Researcher: An exposed methionine near the start of a helix marks this site on the NIF system FeS cluster assembly NifU C-terminal domain-containing protein.

The target is: MKEDVIKALEGIRPHLQRDGGDVELVAIEGDVVKVRLKGACGGCPMSQLTLKNGIERHVKAQVKGVRSVEAV

The starting minibinder is: GNSLSKEKLKELKEEAEEVEEKAEEAVDAEEPLEELEEIEKEGNEIIEKYGEVSEDDREDVKFAIKYAIKFSYIEVAIKEAKANQ

Folding the sequences together gives this model.
Amino acid sequence: MKEDVIKALEGIRPHLQRDGGDVELVAIEGDVVKVRLKGACGGCPMSQLTLKNGIERHVKAQVKGVRSVEAV
Amino acid sequence: GNSLSKEKLKELKEEAEEVEEKAEEAVDAEEPLEELEEIEKEGNEIIEKYGEVSEDDREDVKFAIKYAIKFSYIEVAIKEAKANQ
């Protein structure tokens, strides 16, 4: 699971980096993937939520056994 | 903030959520890339209608819409790559 999560995240990092952002894997705790969103505006709650949900949809589509992705 | 600005921000967020849903649904359309281009235009028009909303809040919503559309483009690209295998 961890290797597949890393591959899924690497597939989206270039798209995020074009906008000055990034995503870092922090931990996998059971079936929950914890990530850190980099370059994101700290006072931008809607964009952070949409970004987290998009990453979650992508990871769940690519990796079996992931229940959710949470930003830390 | 004044109560008018907060009401307009709520309206902007609601319209933006509808645009985000359209982007997610467009992935399965007959012409997904064409629909996503139109949805991008819709998102830009929505932002421009809300001049009463602060620049920081409009920027937040603008990036939210941009991210939703970006993930829809990524999903379309993956589906097309699999279809060509």
């Amino acid at each position: 699971m961890k290797e597949d999560v890393i591959k899924a995240l690497e597939g989206i990092r270039p798209h995020l980096q074009r906008d000055g952002g990034d995503v870092e894997l922090v931990a996998i705790e059971g079936d929950v993937v914890k990530v850190r969103l980099k370059g994101a505006c700290g006072g931008c709650p809607m964009s952070q939520l949409t970004l987290k949900n998009g990453i979650e949809r992508h990871v769940k589509a690519q990796v079996k056994g992931v229940r959710s992705v949470e930003a830390v | 903030g004044n109560s008018l600005s907060k009401e307009k921000l709520k309206e902007l967020k609601e319209e933006a959520e509808e645009v985000e849903e359209k982007a997610e649904e467009a992935v399965d359309a007959e012409e997904p890339l064409e629909e996503l281009e139109e949805i991008e235009k819709e998102g830009n028009e929505i932002i421009e209608k809300y001049g009463e909303v602060s620049e920081d809040d409009r920027e937040d919503v603008k990036f939210a819409i941009k991210y939703a559309i970006k993930f829809s483009y990524i999903e379309v690209a993956i589906k097309e790559a699999k279809a060509n295998q």

How do they meet?

Modeller: Every structure and outcome here is computed from a model of the interface, not measured. Binder helices 1 and 3 surround target Met46. Further along, helix 3 covers a hydrophobic patch formed by target Ile12, Leu51, Gly54 and Ile55, flanked by salt bridges to target Asp19 and Arg57.

Researcher: In the binder's helix 1, what does leucine in place of Lys13 do?

Modeller: Predicted affinity is far lower. Leucine still lies against target Met46, but helix 3 loses some packing on target Met46, Ser47 and Ile12, while binder Tyr67 gains contact with target Asp19. The local contact does not explain the drop.

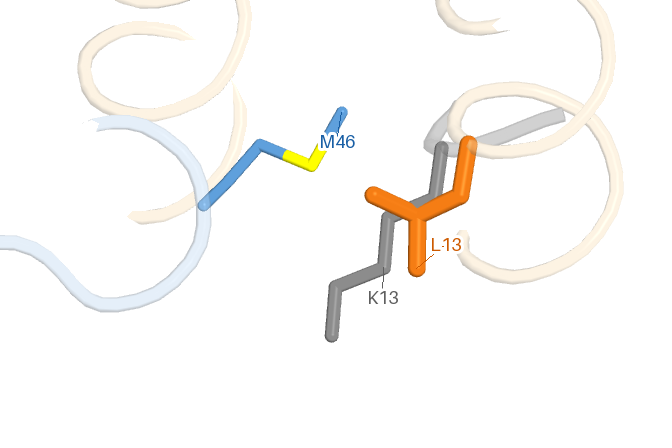
Leucine (orange) in place of binder Lys13 (gray), with target Met46 (blue). Throughout, dashed lines are the polar contacts of just the one model drawn; only those that persist from model to model count as bonds in the text.

Researcher: And in helix 3, phenylalanine in place of Tyr67 with histidine in place of Phe71?

Modeller: Predicted binding is greatly reduced. Both original rings rest on target Leu51, with Phe71 spanning the hydrophobic patch, and the variant cannot be placed reliably. Polar histidine may suit that patch poorly, though neither change is isolated.

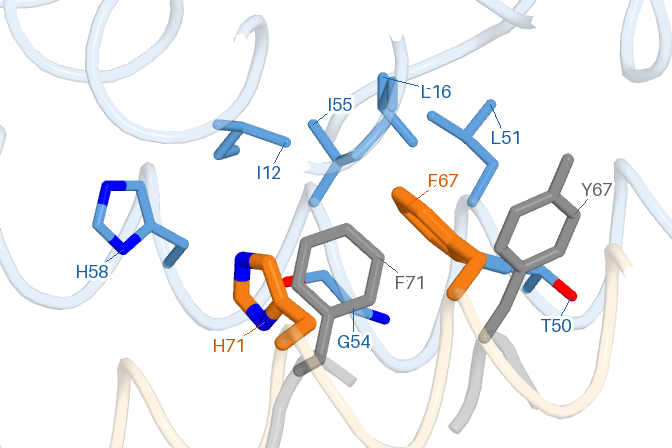
Phenylalanine and histidine at binder positions 67 and 71, with target Ile12, Leu51 and Ile55.

Researcher: What about tryptophan in place of Glu20?

Modeller: It scores far below the starting design. This helix 1 glutamate touches and hydrogen-bonds to target Thr50. Tryptophan leans on target Met46 instead, and helix 3 loses some packing, suggesting that bulk cannot replace the polar contact.

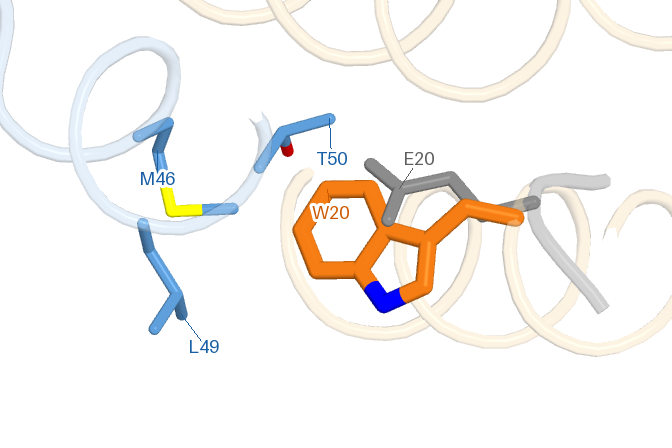
Tryptophan in place of binder Glu20, with target Met46, Leu49 and Thr50.

Researcher: Aspartate in place of Tyr67?

Modeller: That is expected to reduce affinity sharply. Tyrosine lies across target Ser47 and Leu51, which a short, charged side chain probably cannot cover. No dependable bound arrangement emerges.

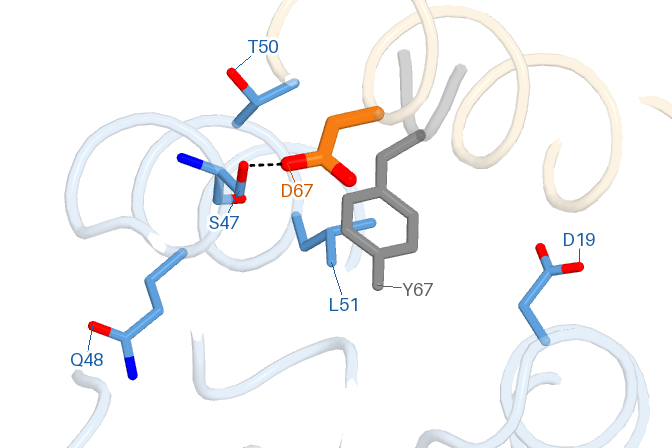
Aspartate in place of binder Tyr67, with target Asp19, Ser47 and Leu51.

Researcher: How does phenylalanine in place of Asp60 fare?

Modeller: It is predicted to be strongly deleterious. From helix 3, aspartate hydrogen-bonds to the backbone of target Met46 and Ser47 and to the serine side chain, apparently capping the target helix. Phenylalanine keeps packing against target Cys44 but makes none of those bonds.

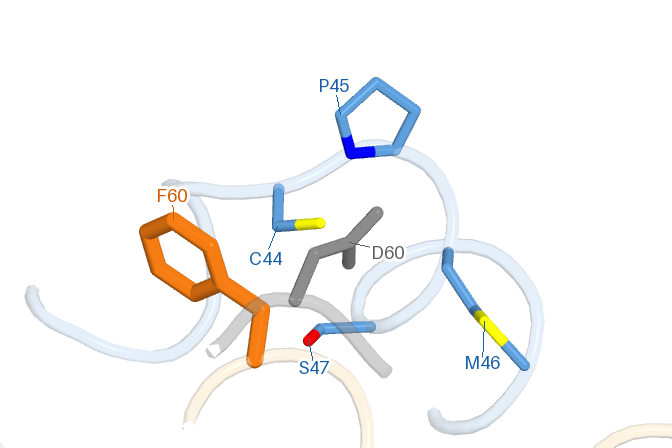
Phenylalanine in place of binder Asp60, with target Cys44 through Ser47.

Researcher: Take phenylalanine in place of Ala16, threonine in place of Ala64 and valine in place of Ile74.

Modeller: Predicted affinity is much lower, and the binder's placement is uncertain. Originally, Ala16 grazes target Met46, Ala64 fits against target Met46 and Ser47, and Ile74 meets target Ile12 and His15. Crowding around the methionine is one possible cause.

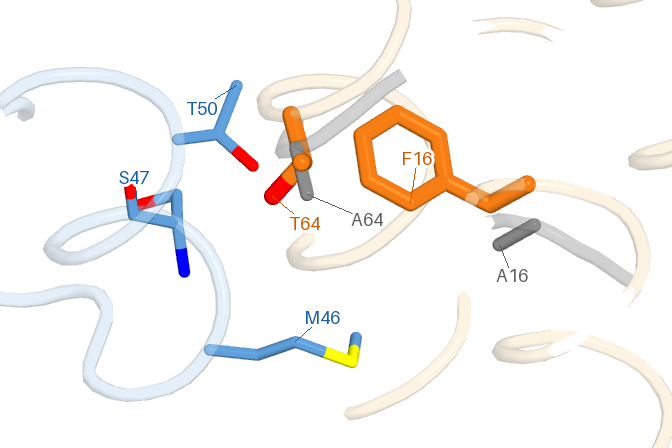
Phenylalanine and threonine at binder positions 16 and 64, with target Met46, Ser47 and Thr50.

Researcher: Arginine in place of Ser72, with proline in place of Ile74?

Modeller: The pair scores far below the start, without a reliable complex. Ser72 only brushes target Arg57, whereas Ile74 supplies hydrophobic packing. Proline may distort helix 3, but arginine could also contribute.

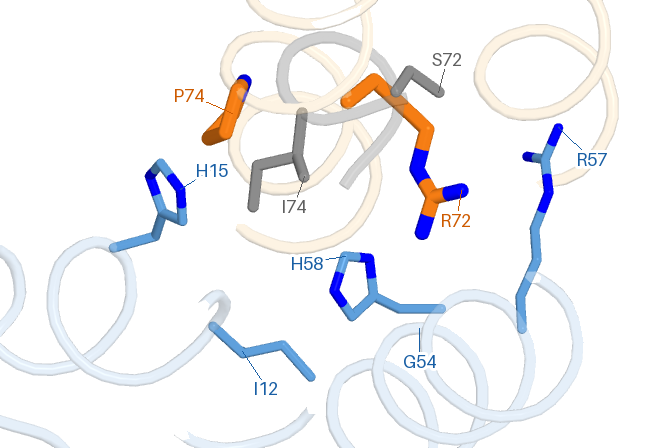
Arginine and proline at binder positions 72 and 74, with target Ile12, His15 and Arg57.

Researcher: What of tyrosine in place of Asp60?

Modeller: Predicted binding is severely reduced. The new contacts are uncertain, but a hydroxyl on a large ring presumably cannot reproduce aspartate's bonds to the target backbone.

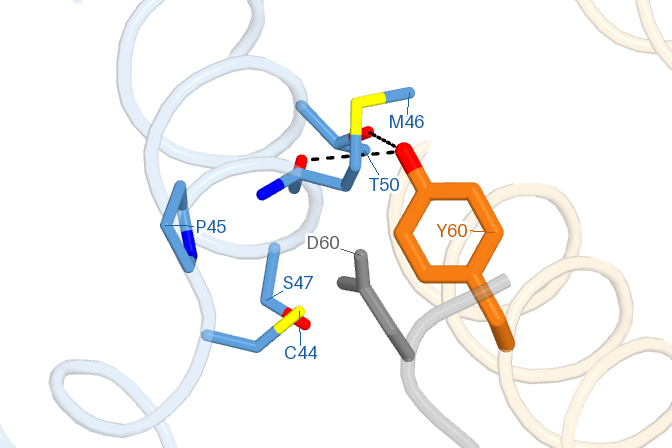
Tyrosine in place of binder Asp60, with target Cys44, Met46 and Ser47.

Researcher: Tryptophan in place of Lys13, plus leucine in place of both Tyr67 and Ile74?

Modeller: Together they are expected to reduce affinity greatly. The replaced residues touch target Met46, Leu51 and Ile12, respectively, so packing may suffer across the site. With no trustworthy complex, the cause stays open.

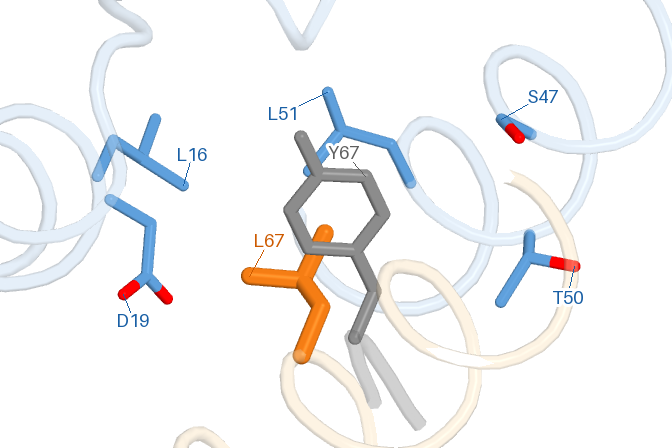
Leucine in place of binder Tyr67, with target Leu16, Ser47 and Leu51.

Researcher: Consider glutamate in place of Lys6, tyrosine in place of Asp60 and tryptophan in place of Tyr67.

Modeller: Predicted affinity is far lower. Position 6 makes no lasting contact either way. Tryptophan reaches target His15, Leu16, Asp19 and Leu51, but tyrosine only rests on target Cys44. The lost hydrogen bonds and thinner packing around target Met46 probably outweigh any gain.

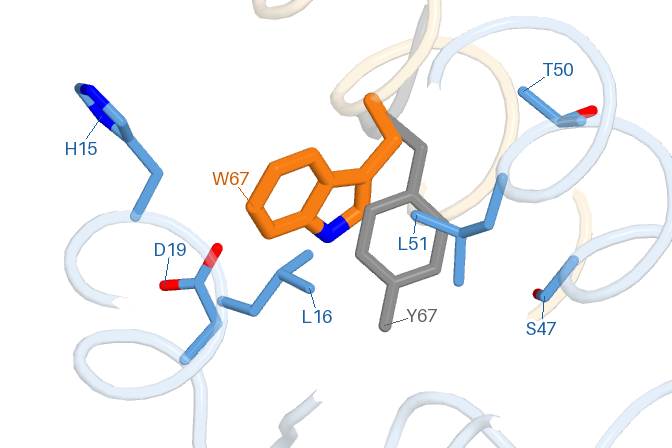
Tryptophan in place of binder Tyr67, with target His15, Leu16, Asp19 and Leu51.

Researcher: Arginine in place of Lys13, with glycine in place of Ala16?

Modeller: Predicted binding is improved, making this the best design so far, and both changes carry forward. Arginine lies against target Met46 as lysine does, and glycine, like alanine, hardly reaches it. The fit may be subtly better, but the contacts single out neither change.

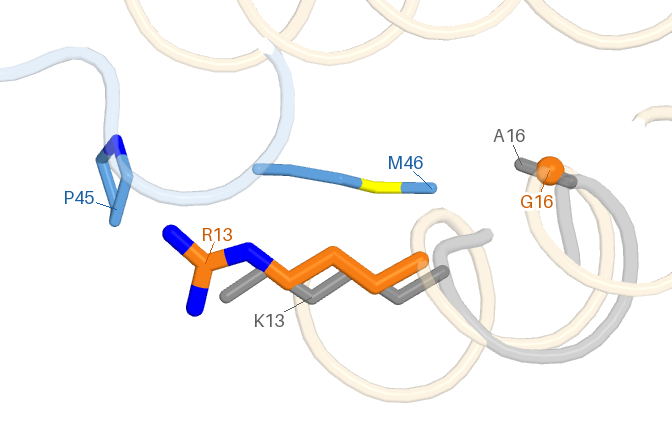
Arginine and glycine at binder positions 13 and 16, with target Pro45 and Met46.

Researcher: From there, aspartate in place of Arg13 and tryptophan in place of Lys66?

Modeller: That scores far below the best design so far, with no clear docking position. It removes both the long side chain against target Met46 and a helix 3 salt bridge to target Asp19. Either loss could matter.

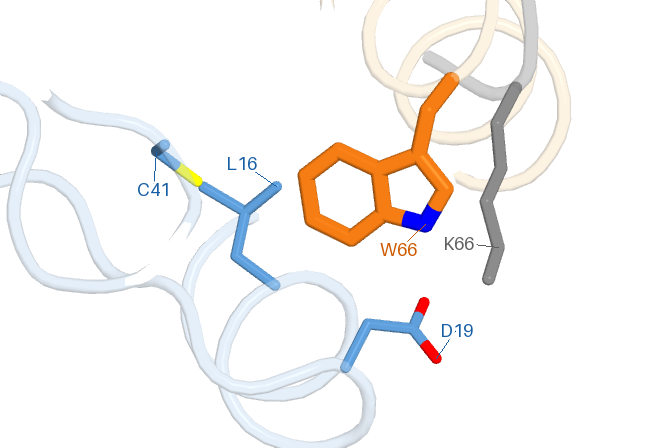
Tryptophan in place of binder Lys66, with target Leu16, Asp19 and Cys41.

Researcher: What does methionine in place of Phe63 do?

Modeller: It is predicted to be beneficial and is kept. Both side chains only skim target Ser47 from helix 3, so the contacts offer no explanation. Flexible methionine may settle there more easily.

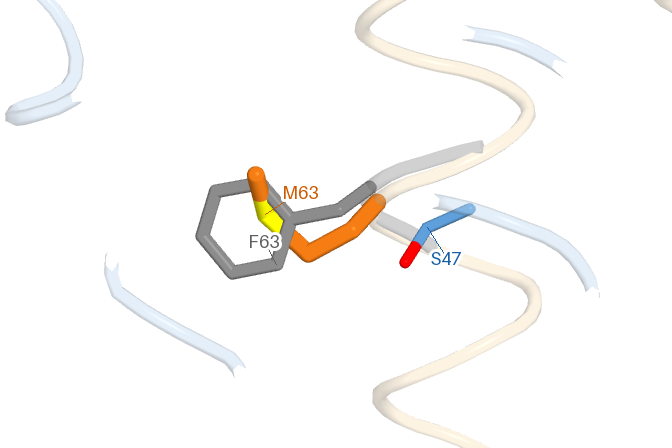
Methionine in place of binder Phe63, with target Ser47.

Researcher: Early in helix 3, tyrosine in place of Asp56 and arginine in place of Glu59?

Modeller: Predicted binding is much reduced. Neither original residue contacts the target steadily, nor does arginine. Tyrosine adds a hydrogen bond to the backbone of target Gly43, which leaves the drop unexplained.

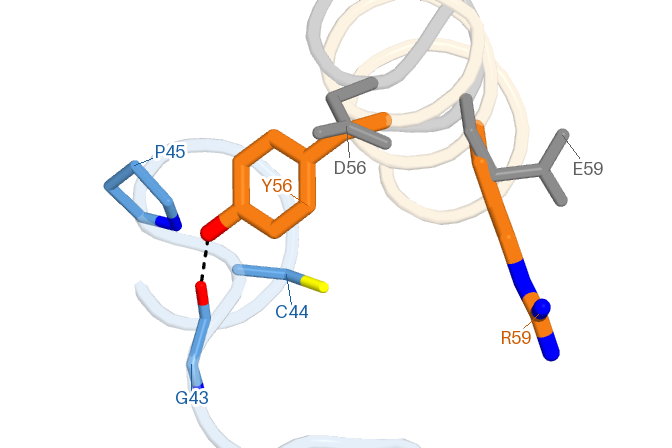
Tyrosine and arginine at binder positions 56 and 59, with target Gly43, Cys44 and Pro45.

Researcher: Serine in place of Gly1, leucine in place of Ile69 and glutamate in place of Ile78?

Modeller: These are expected to enhance affinity, and all three carry forward. Positions 1 and 69 have no lasting target contact. Ile78 grazes target His58 and Gln62, whereas glutamate hydrogen-bonds to that glutamine. This polar match is plausible as the cause, but is not isolated.

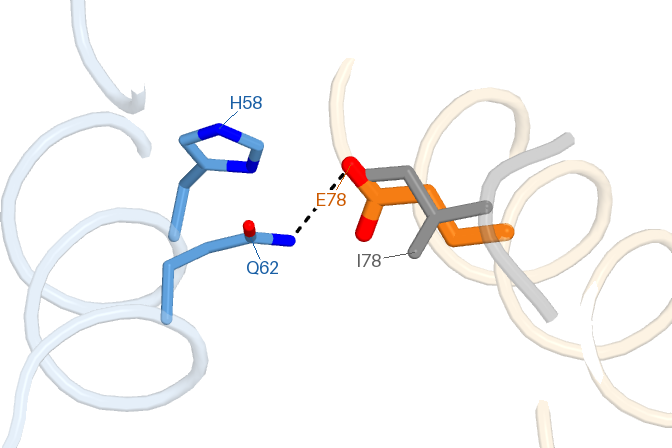
Glutamate in place of binder Ile78, with target His58 and Gln62.

Researcher: And arginine in place of Glu59 alone?

Modeller: Predicted binding is essentially unchanged, so glutamate stays. Neither residue engages the target steadily. This points to the position 56 tyrosine as the earlier problem, although the surrounding design now differs.

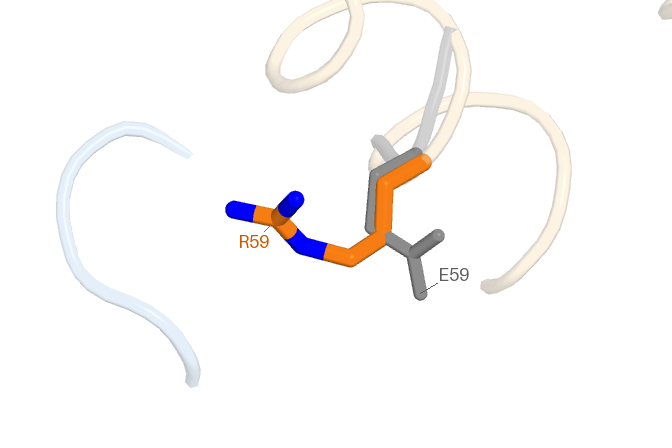
Arginine in place of binder Glu59, with no target residue close enough to draw.

Researcher: What about phenylalanine in place of Asp60 in this design?

Modeller: Predicted affinity is again far lower, this time without a credible bound arrangement. The retained changes apparently cannot make up for aspartate's hydrogen bonds.

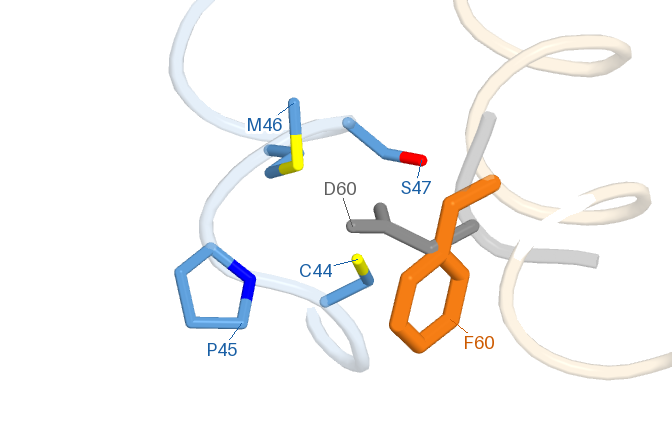
Phenylalanine in place of binder Asp60, with target Cys44 through Ser47.

Researcher: Leucine in place of Asp60, with glutamate in place of Ala68?

Modeller: The combination is predicted to be highly deleterious. Glutamate turns alanine's faint contact with target Arg57 into a salt bridge, but leucine retains only the packing on target Cys44. Losing the helix cap probably dominates.

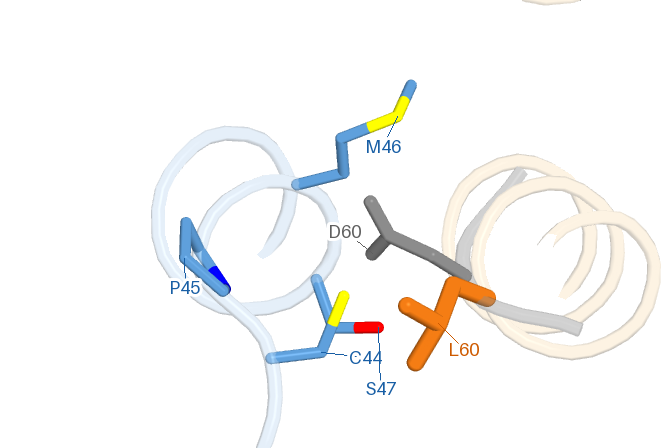
Leucine in place of binder Asp60, with target Cys44 through Ser47.

Researcher: Glutamate in place of Ser5, arginine in place of Glu59 and glutamine in place of Ala68?

Modeller: This variant is predicted to be about neutral and is not kept. Positions 5 and 59 remain without steady contacts, and glutamine, like alanine, merely brushes target Thr50.

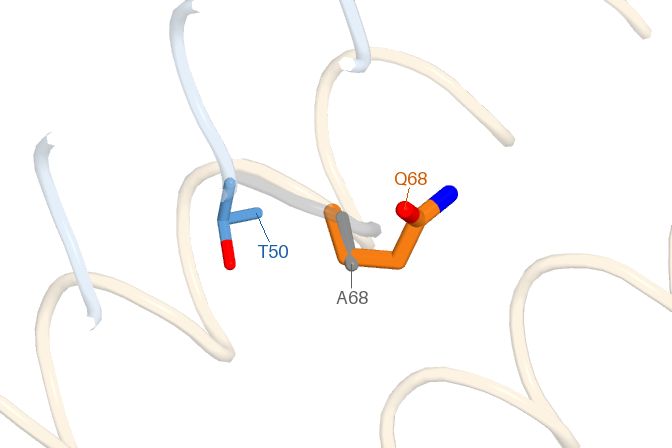
Glutamine in place of binder Ala68, with target Thr50.

Researcher: Which design is best overall?

Modeller: The one carrying Ser1, Arg13, Gly16, Met63, Leu69 and Glu78. Its predicted affinity is far higher than the start's, and its interface is modelled with confidence.

Its sequence is: SNSLSKEKLKELREEGEEVEEKAEEAVDAEEPLEELEEIEKEGNEIIEKYGEVSEDDREDVKMAIKYALKFSYIEVAEKEAKANQ

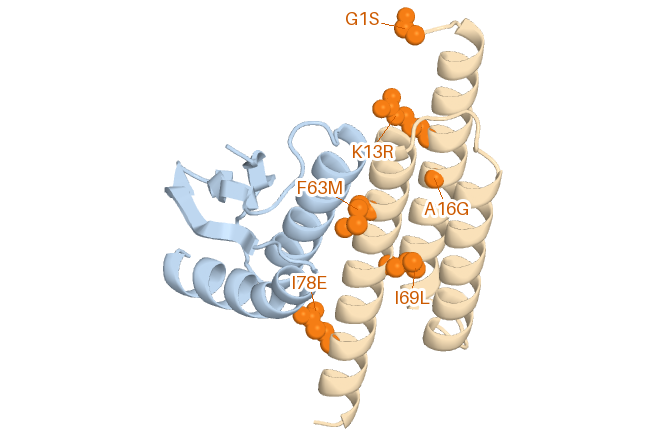
The final complex, with the target pale blue, the binder pale orange and the changed side chains as orange spheres.

Researcher: So what does this target want from a binder?

Modeller: The predictions favor aspartate at binder position 60, hydrogen-bonded to target Met46 and Ser47. Around that methionine, they favor a long, positive side chain at binder position 13, alongside Val61 and small residues at 16 and 64. Binder Tyr67 and Phe71 supply aromatic cover for the hydrophobic patch, with Ile74 beside them, and methionine is preferred to phenylalanine at 63.

Polar partners complete the modelled interface: binder Glu20 for target Thr50, binder Lys66 and Lys70 for target Asp19, binder Glu24 and Glu75 for target Arg57, and binder Glu78 for target Gln62.

In the binder, the predictions argue against aromatic or hydrophobic replacements at 60, leucine at 13, tryptophan at 20 and aspartate at 67. Less directly, they also disfavor proline in helix 3 and extra bulk crowding target Met46.